# Side-chain replacements in a minibinder against N-(5'-phosphoribosyl)anthranilate isomerase

The starting design was a helical minibinder of 66 residues, modelled against a mostly helical patch of N-(5'-phosphoribosyl)anthranilate isomerase from Hymenobacteraceae. All structures and outcomes here were computed, not measured.

Target sequence: MPYRKLKIKVCGMKYTENIDELLVLQPDYVGFIFYDKSPRFLTTPWAVFSSTFLKGTRKVGVFVDEQVVNILQKSTDLGLEVVQLHGHESPQMCRELRDTGLEVMKAFRVGSDFDFEQLRDYTVGCDYFLFDASGPNPGGNGVRFDWQILQKYSFDIPFFLSGGIDIDHVEEIKAIRHPQFFGVDLNSKFETQPGLKDVARVRQFVEALRAEPIHPSYK

Starting binder: MSEEERRRFREFIRRLLKELVRSYKEGDRRKYTIMLRRFILILRQTRGTEKYDEAIEEYREVIREQ

From the binder's first helix, Phe12 lay against target Leu72, Gln73 and Thr76, and Arg15 formed a salt bridge with target Asp77. The second helix ran across target Val68, Val69, Leu72, Glu96 and Asp99 to Gly101. From the third, Lys51 hydrogen-bonded to target Asn70. Each mutant was made from, and compared with, the best design so far, termed the parent sequence. Replaced residues always belong to the binder.

## Isoleucine 42 to aspartate, arginine 44 to phenylalanine

Ile42 rested on target Val69 and Leu72, while Arg44 grazed target Glu96. Versus the parent sequence, the mutant was predicted to bind far worse. No reliable pose emerged, plausibly because a carboxylate is costly to bury against aliphatic side chains.

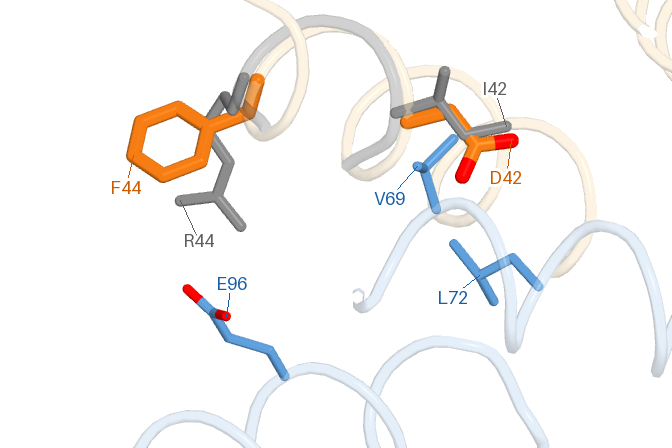
Isoleucine 42 to aspartate and arginine 44 to phenylalanine near target Val69, Leu72 and Glu96, with old side chains gray, new ones orange and target residues blue. In every panel, a dashed line is a polar contact in that particular model; the text goes by what most predictions agree on, which may be fewer bonds.

## Phenylalanine 9 to isoleucine, phenylalanine 12 to tyrosine

Phe9 brushed target Val69 and Gln73, and Phe12 covered target Leu72, Gln73 and Thr76. When these replacements were applied, predicted binding went down. Tyr12 kept those partners and Ile9 settled against target Val69, Asn70 and Gln73. However, binder Ile34, Leu41 and Thr46 lost packing, suggesting that the second helix had shifted.

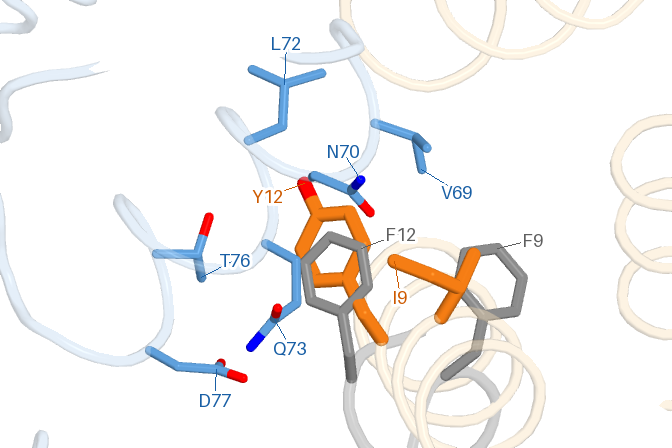
Phenylalanine 9 to isoleucine and phenylalanine 12 to tyrosine near target Val69, Leu72, Gln73 and Thr76.

## Phenylalanine 9 to leucine, arginine 38 to aspartate

Phe9 was peripheral, whereas Arg38 lay across target Leu72 and Thr100, hydrogen-bonding to Thr76 and the Thr100 backbone. Introduced into the parent sequence, the pair produced a large loss in predicted binding. The complex could not be modelled confidently; aspartate probably lacked arginine's reach and hydrogen-bond donors.

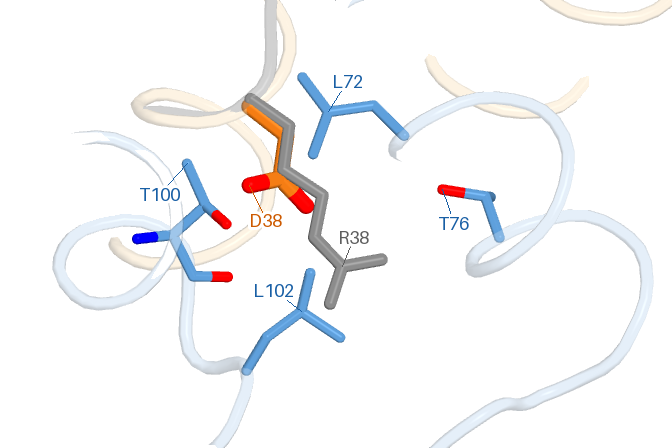
Arginine 38 to aspartate near target Leu72, Thr76 and Thr100.

## Leucine 41 to arginine, arginine 44 to tyrosine

Leu41 nestled among target Val68, Leu72 and Glu96, with Arg44 at the fringe of Glu96. Relative to the parent sequence, this mutant was expected to bind far worse. Its placement was uncertain, perhaps because a bulky, charged group did not suit leucine's largely nonpolar site.

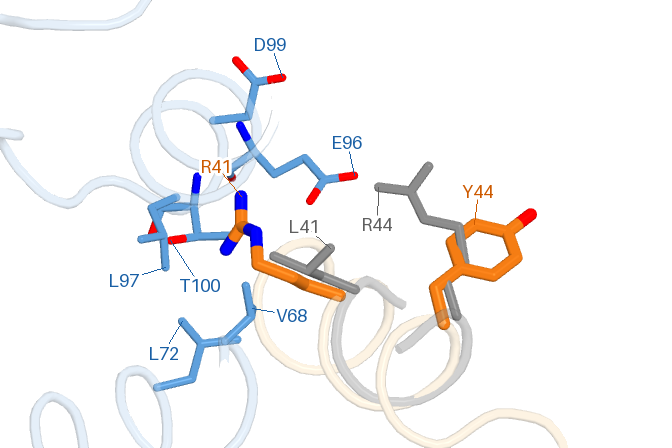
Leucine 41 to arginine and arginine 44 to tyrosine near target Val68, Leu72 and Glu96.

## Leucine 41 to serine, lysine 51 to arginine

Leu41 covered target Val68 and Leu72, and Lys51 hydrogen-bonded to target Asn70. With both replaced, computed binding fell steeply. No dependable pose was found. Arginine can still donate hydrogen bonds, so the lost hydrophobic bulk at position 41 seemed the likelier cause.

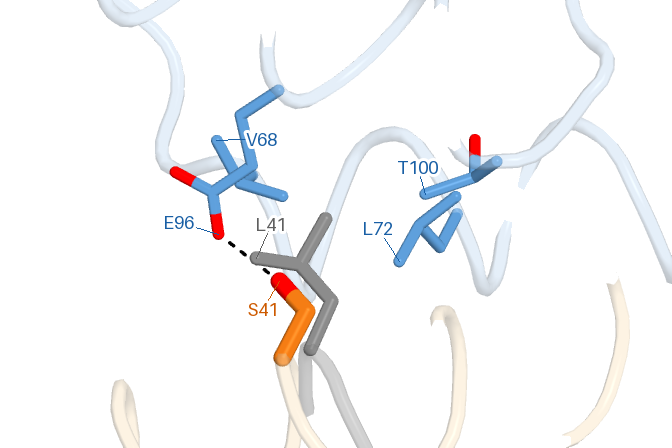
Leucine 41 to serine near target Val68, Leu72 and Glu96.

## Isoleucine 42 to valine, arginine 44 to tyrosine

Ile42 contacted target Val69 and Leu72, and Arg44 only skimmed target Glu96. The replacements produced a large loss in modelled binding, leaving no credible pose. The parent's contacts did not readily explain so large an effect, although Arg44's charge may have mattered near the glutamate.

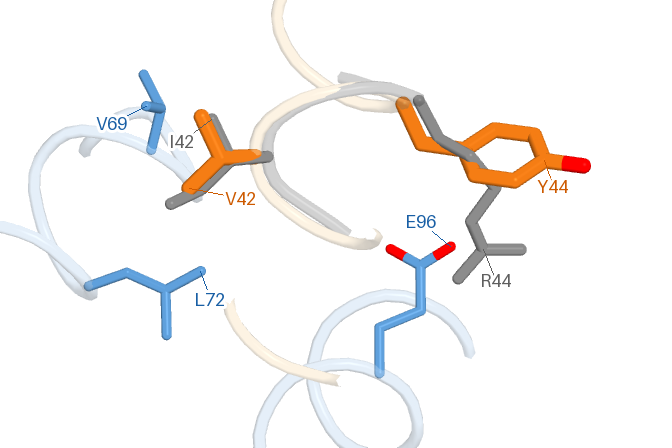
Isoleucine 42 to valine and arginine 44 to tyrosine near target Val69, Leu72 and Glu96.

## Phenylalanine 9 to histidine, arginine 37 to histidine

Phe9 lightly touched target Val69 and Gln73, and Arg37 hydrogen-bonded to the backbone of target Asp99. Versus the parent sequence, the mutant was predicted to bind far worse. It had no well-defined pose. Shorter, mostly neutral histidine may have served Asp99 poorly, though either replacement could have been responsible.

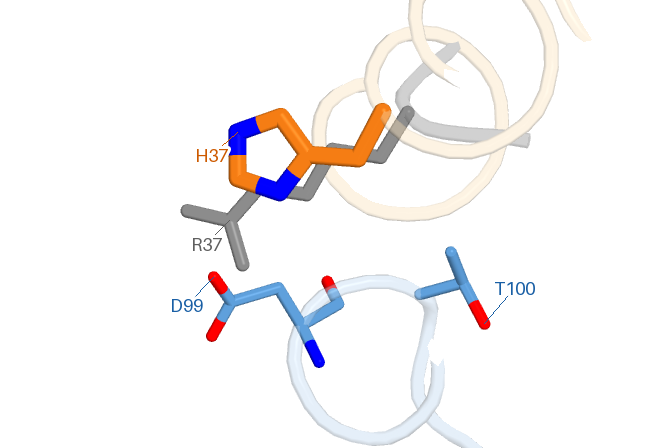
Arginine 37 to histidine near target Asp99 and Thr100.

## Phenylalanine 12 to glutamine, isoleucine 34 to glutamine

Phe12 lay on target Leu72, Gln73 and Thr76, and Ile34 met target Gly101 in a loop. When both became glutamine, predicted binding dropped sharply. Docking was unreliable, possibly because a flexible amide could not replace the ring's broad nonpolar face.

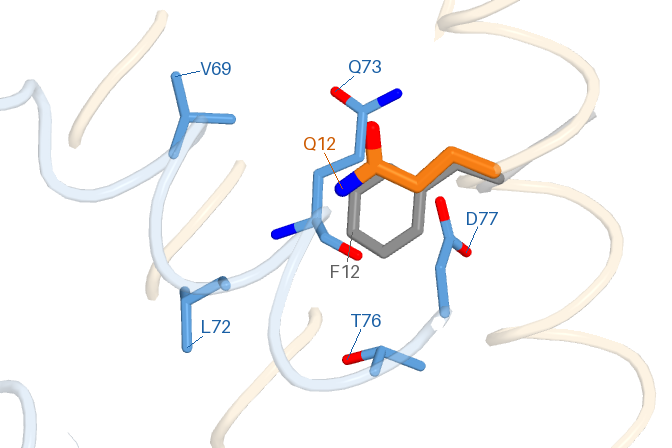
Phenylalanine 12 to glutamine near target Leu72, Gln73 and Thr76.

## Leucine 41 to glutamate, glutamine 45 to threonine

Leu41 touched target Val68, Leu72 and Glu96, while Gln45 leaned on Val68 and hydrogen-bonded to Glu96. Introduced into the parent sequence, the pair caused a large loss in expected binding. No trustworthy pose remained. Glu41 would presumably repel target Glu96, and threonine may have been too short to reach it.

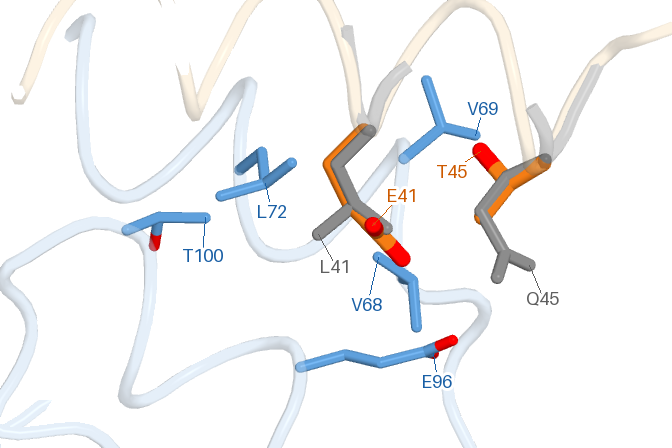
Leucine 41 to glutamate and glutamine 45 to threonine near target Val68, Leu72 and Glu96.

## Arginine 37 to asparagine, arginine 38 to histidine

Arg37 hydrogen-bonded to the target's Asp99 backbone, and Arg38 to target Thr76 and the Thr100 backbone. Compared with the parent sequence, the mutant was predicted to bind worse. Asn37 kept the Asp99 bond. His38 still rested on target Leu72 and Thr100 but lost the hydrogen bonds, and binder Ile42 left target Val69 and Leu72; both changes probably contributed.

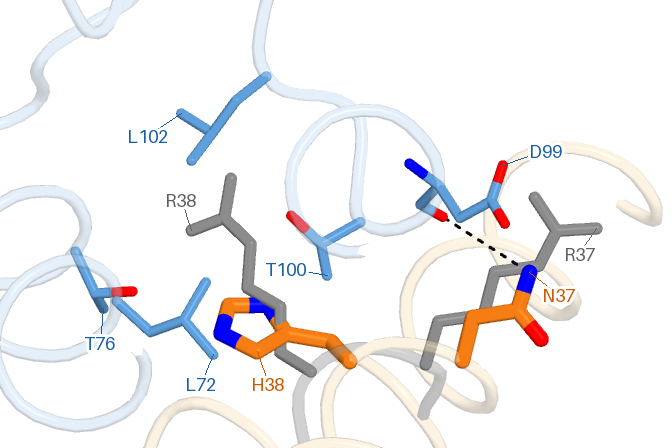
Arginine 37 to asparagine and arginine 38 to histidine near target Leu72, Thr76, Asp99 and Thr100.

## Isoleucine 34 to asparagine, arginine 37 to lysine

Ile34 touched target Gly101, and Arg37 bonded to the target's Asp99 backbone. When these replacements were applied, predicted binding went up, and the mutant became the parent sequence. Asn34 contacted both Thr100 and Gly101, while Lys37 lay along Asp99 and Thr100 and formed a salt bridge with Asp99. Binder Arg38 also reached target Leu102. The charge pairing and closer fit apparently outweighed the lost contacts of binder Ile42 with Val69 and Lys51 with Asn70.

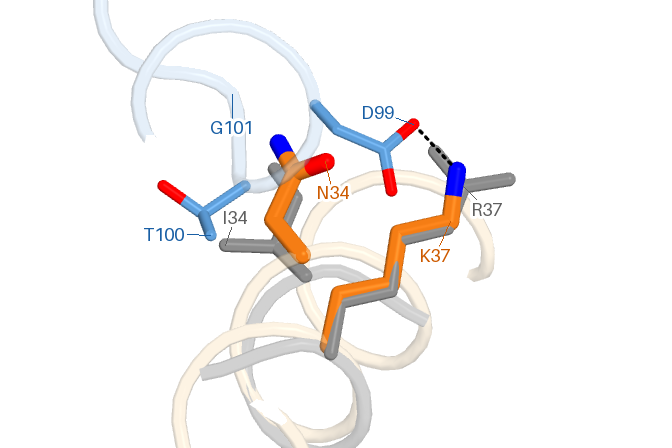
Isoleucine 34 to asparagine and arginine 37 to lysine near target Asp99, Thr100 and Gly101.

## Phenylalanine 12 to arginine, arginine 38 to histidine

Phe12 and Arg38 both contacted target Leu72 and Thr76, with Arg38 extending to Thr100 and Leu102. Introduced into the new parent sequence, the pair produced a large loss in predicted binding. The pose was unresolved, probably because the ring's packing and the arginine's hydrogen bonds were removed together.

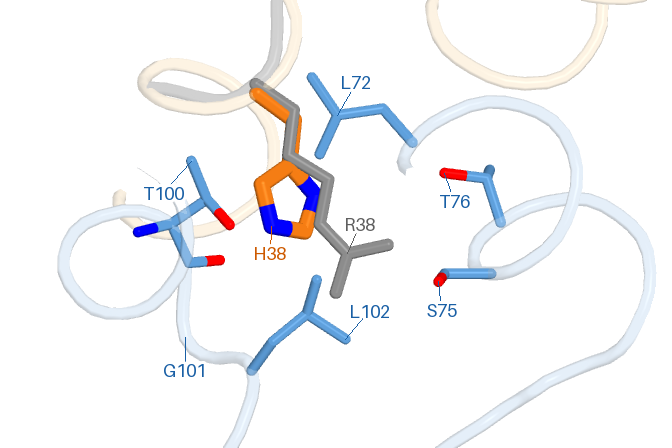
Arginine 38 to histidine near target Leu72, Thr76, Thr100 and Leu102.

## Phenylalanine 12 to histidine, arginine 44 to valine

Phe12 covered target Leu72, Gln73 and Thr76, and Arg44 grazed target Glu96. Versus the parent sequence, the mutant was expected to bind far worse. No convincing pose was obtained. Histidine's smaller, more polar ring may have been inadequate, and valine removed a positive charge near Glu96.

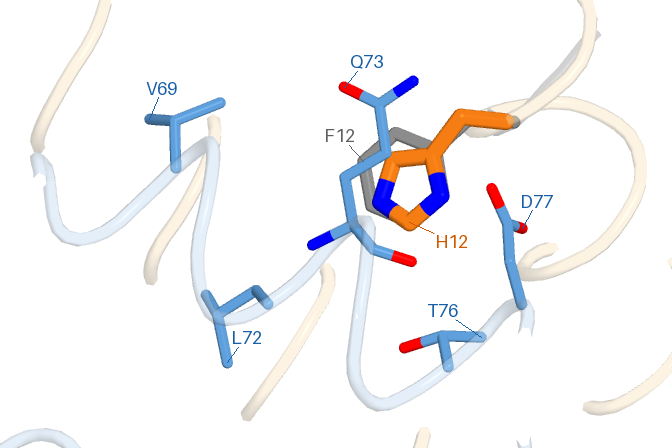
Phenylalanine 12 to histidine near target Leu72, Gln73 and Thr76.

## Asparagine 34 to threonine, lysine 37 to valine

Asn34 lay against target Thr100 and Gly101, and Lys37 paired with target Asp99. With these replacements, computed binding went down markedly. Thr34 only brushed its partners, and Val37 touched Asp99 and Thr100 without a salt bridge. Binder Arg38 and Leu41 also lost some packing. Nonpolar contact at position 37 was apparently a poor substitute for polar pairing.

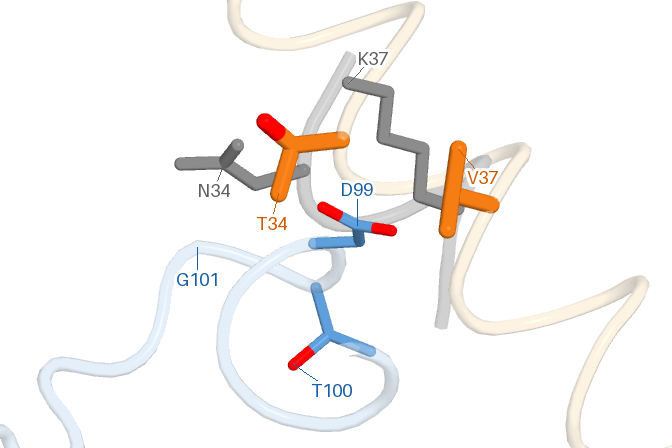
Asparagine 34 to threonine and lysine 37 to valine near target Asp99, Thr100 and Gly101.

## Phenylalanine 12 to asparagine, lysine 37 to arginine

Phe12 rested on target Leu72, Gln73 and Thr76, and Lys37 formed the salt bridge to target Asp99. The pair produced a large loss in modelled binding, with no reliable pose. Since the starting design had accommodated Arg37, the small, polar Asn12 was the stronger suspect.

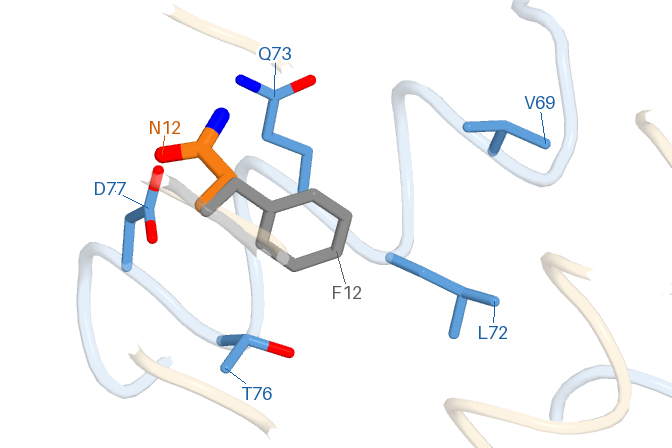
Phenylalanine 12 to asparagine near target Leu72, Gln73 and Thr76.

## Glutamine 45 to tyrosine, threonine 46 to serine

Gln45 touched target Val68 and Val69 and hydrogen-bonded to Glu96, while Thr46 sat on Val69. Versus the parent sequence, the mutant was predicted to bind better, and it was carried forward. Tyr45 lay against Val68 and Glu96 and kept the hydrogen bond, while Ser46 only skimmed Val69. Binder Phe9, Phe12 and Lys51 gained contacts with target Val69, Asp77 and Asn70, respectively. Tyrosine probably helped by combining a broad ring with a hydrogen-bond donor, though its effect was not isolated.

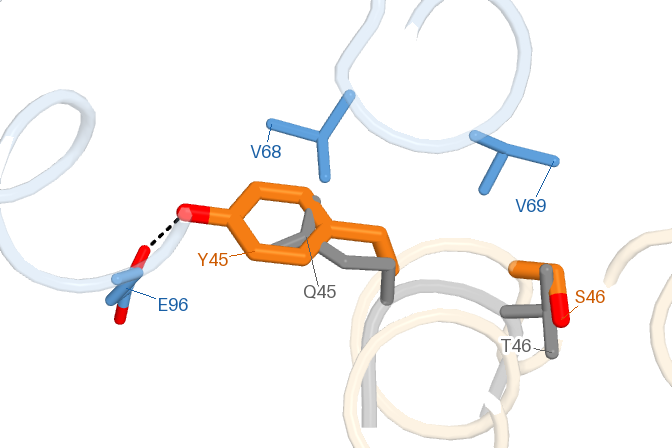
Glutamine 45 to tyrosine and threonine 46 to serine near target Val68, Val69 and Glu96.

## Leucine 16 to lysine, tyrosine 45 to phenylalanine

Leu16 grazed target Thr76, and Tyr45 contacted target Val68 and hydrogen-bonded to Glu96. When both were replaced, predicted binding fell steeply. The mutant could not be placed confidently. Phenylalanine lacked the hydroxyl for Glu96, but Lys16 may also have disturbed the binder's own packing.

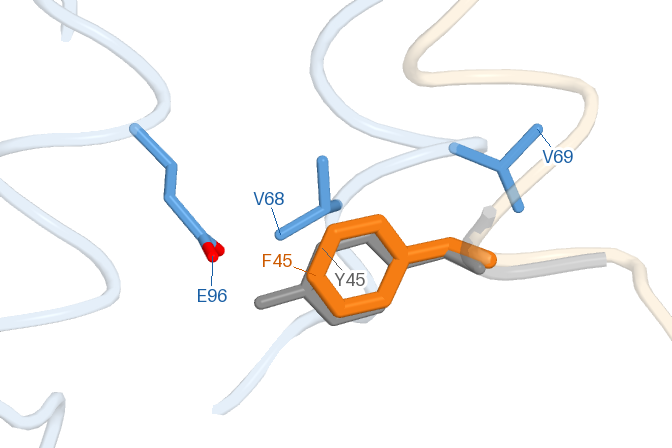
Tyrosine 45 to phenylalanine near target Val68, Val69 and Glu96.

## The resulting design and the target's preferences

The best design carried isoleucine 34 to asparagine, arginine 37 to lysine, glutamine 45 to tyrosine and threonine 46 to serine. It had a confidently modelled interface and was predicted to bind far better than the starting design.

Final binder: MSEEERRRFREFIRRLLKELVRSYKEGDRRKYTNMLKRFILILRYSRGTEKYDEAIEEYREVIREQ

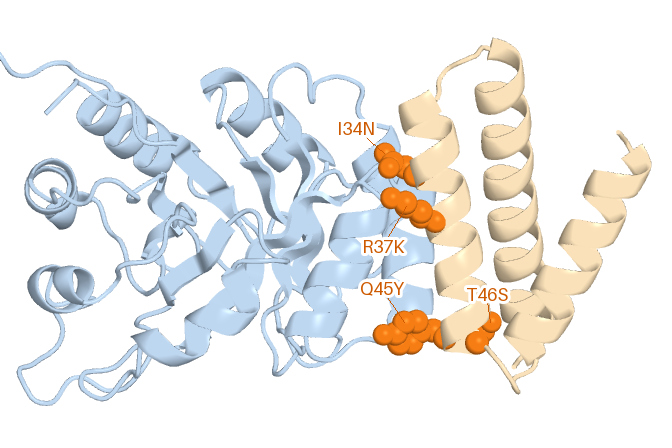
The whole final complex, with the target pale blue, the binder pale orange and side chains that differ from the start as orange spheres.

Because replacements came in pairs, preferences at single positions remained inferences. The predictions favored a hydrophobic center of binder Phe12, Leu41 and Ile42 around target Leu72, with Arg38 spanning the same residue to hydrogen-bond with Thr76 and the Thr100 backbone. Around it, they favored positive binder side chains facing the target's acids: Arg15 at Asp77, Lys37 at Asp99 and Arg44, which ended in a salt bridge, at Glu96. Binder Asn34 suited target Thr100 and Gly101, and Tyr45 supplied both packing on Val68 and a donor for Glu96. The predictions disfavored polar or charged residues at positions 12, 41 and 42, shorter side chains at 38, uncharged ones at 37 and 44, and loss of the hydrogen bond from 45.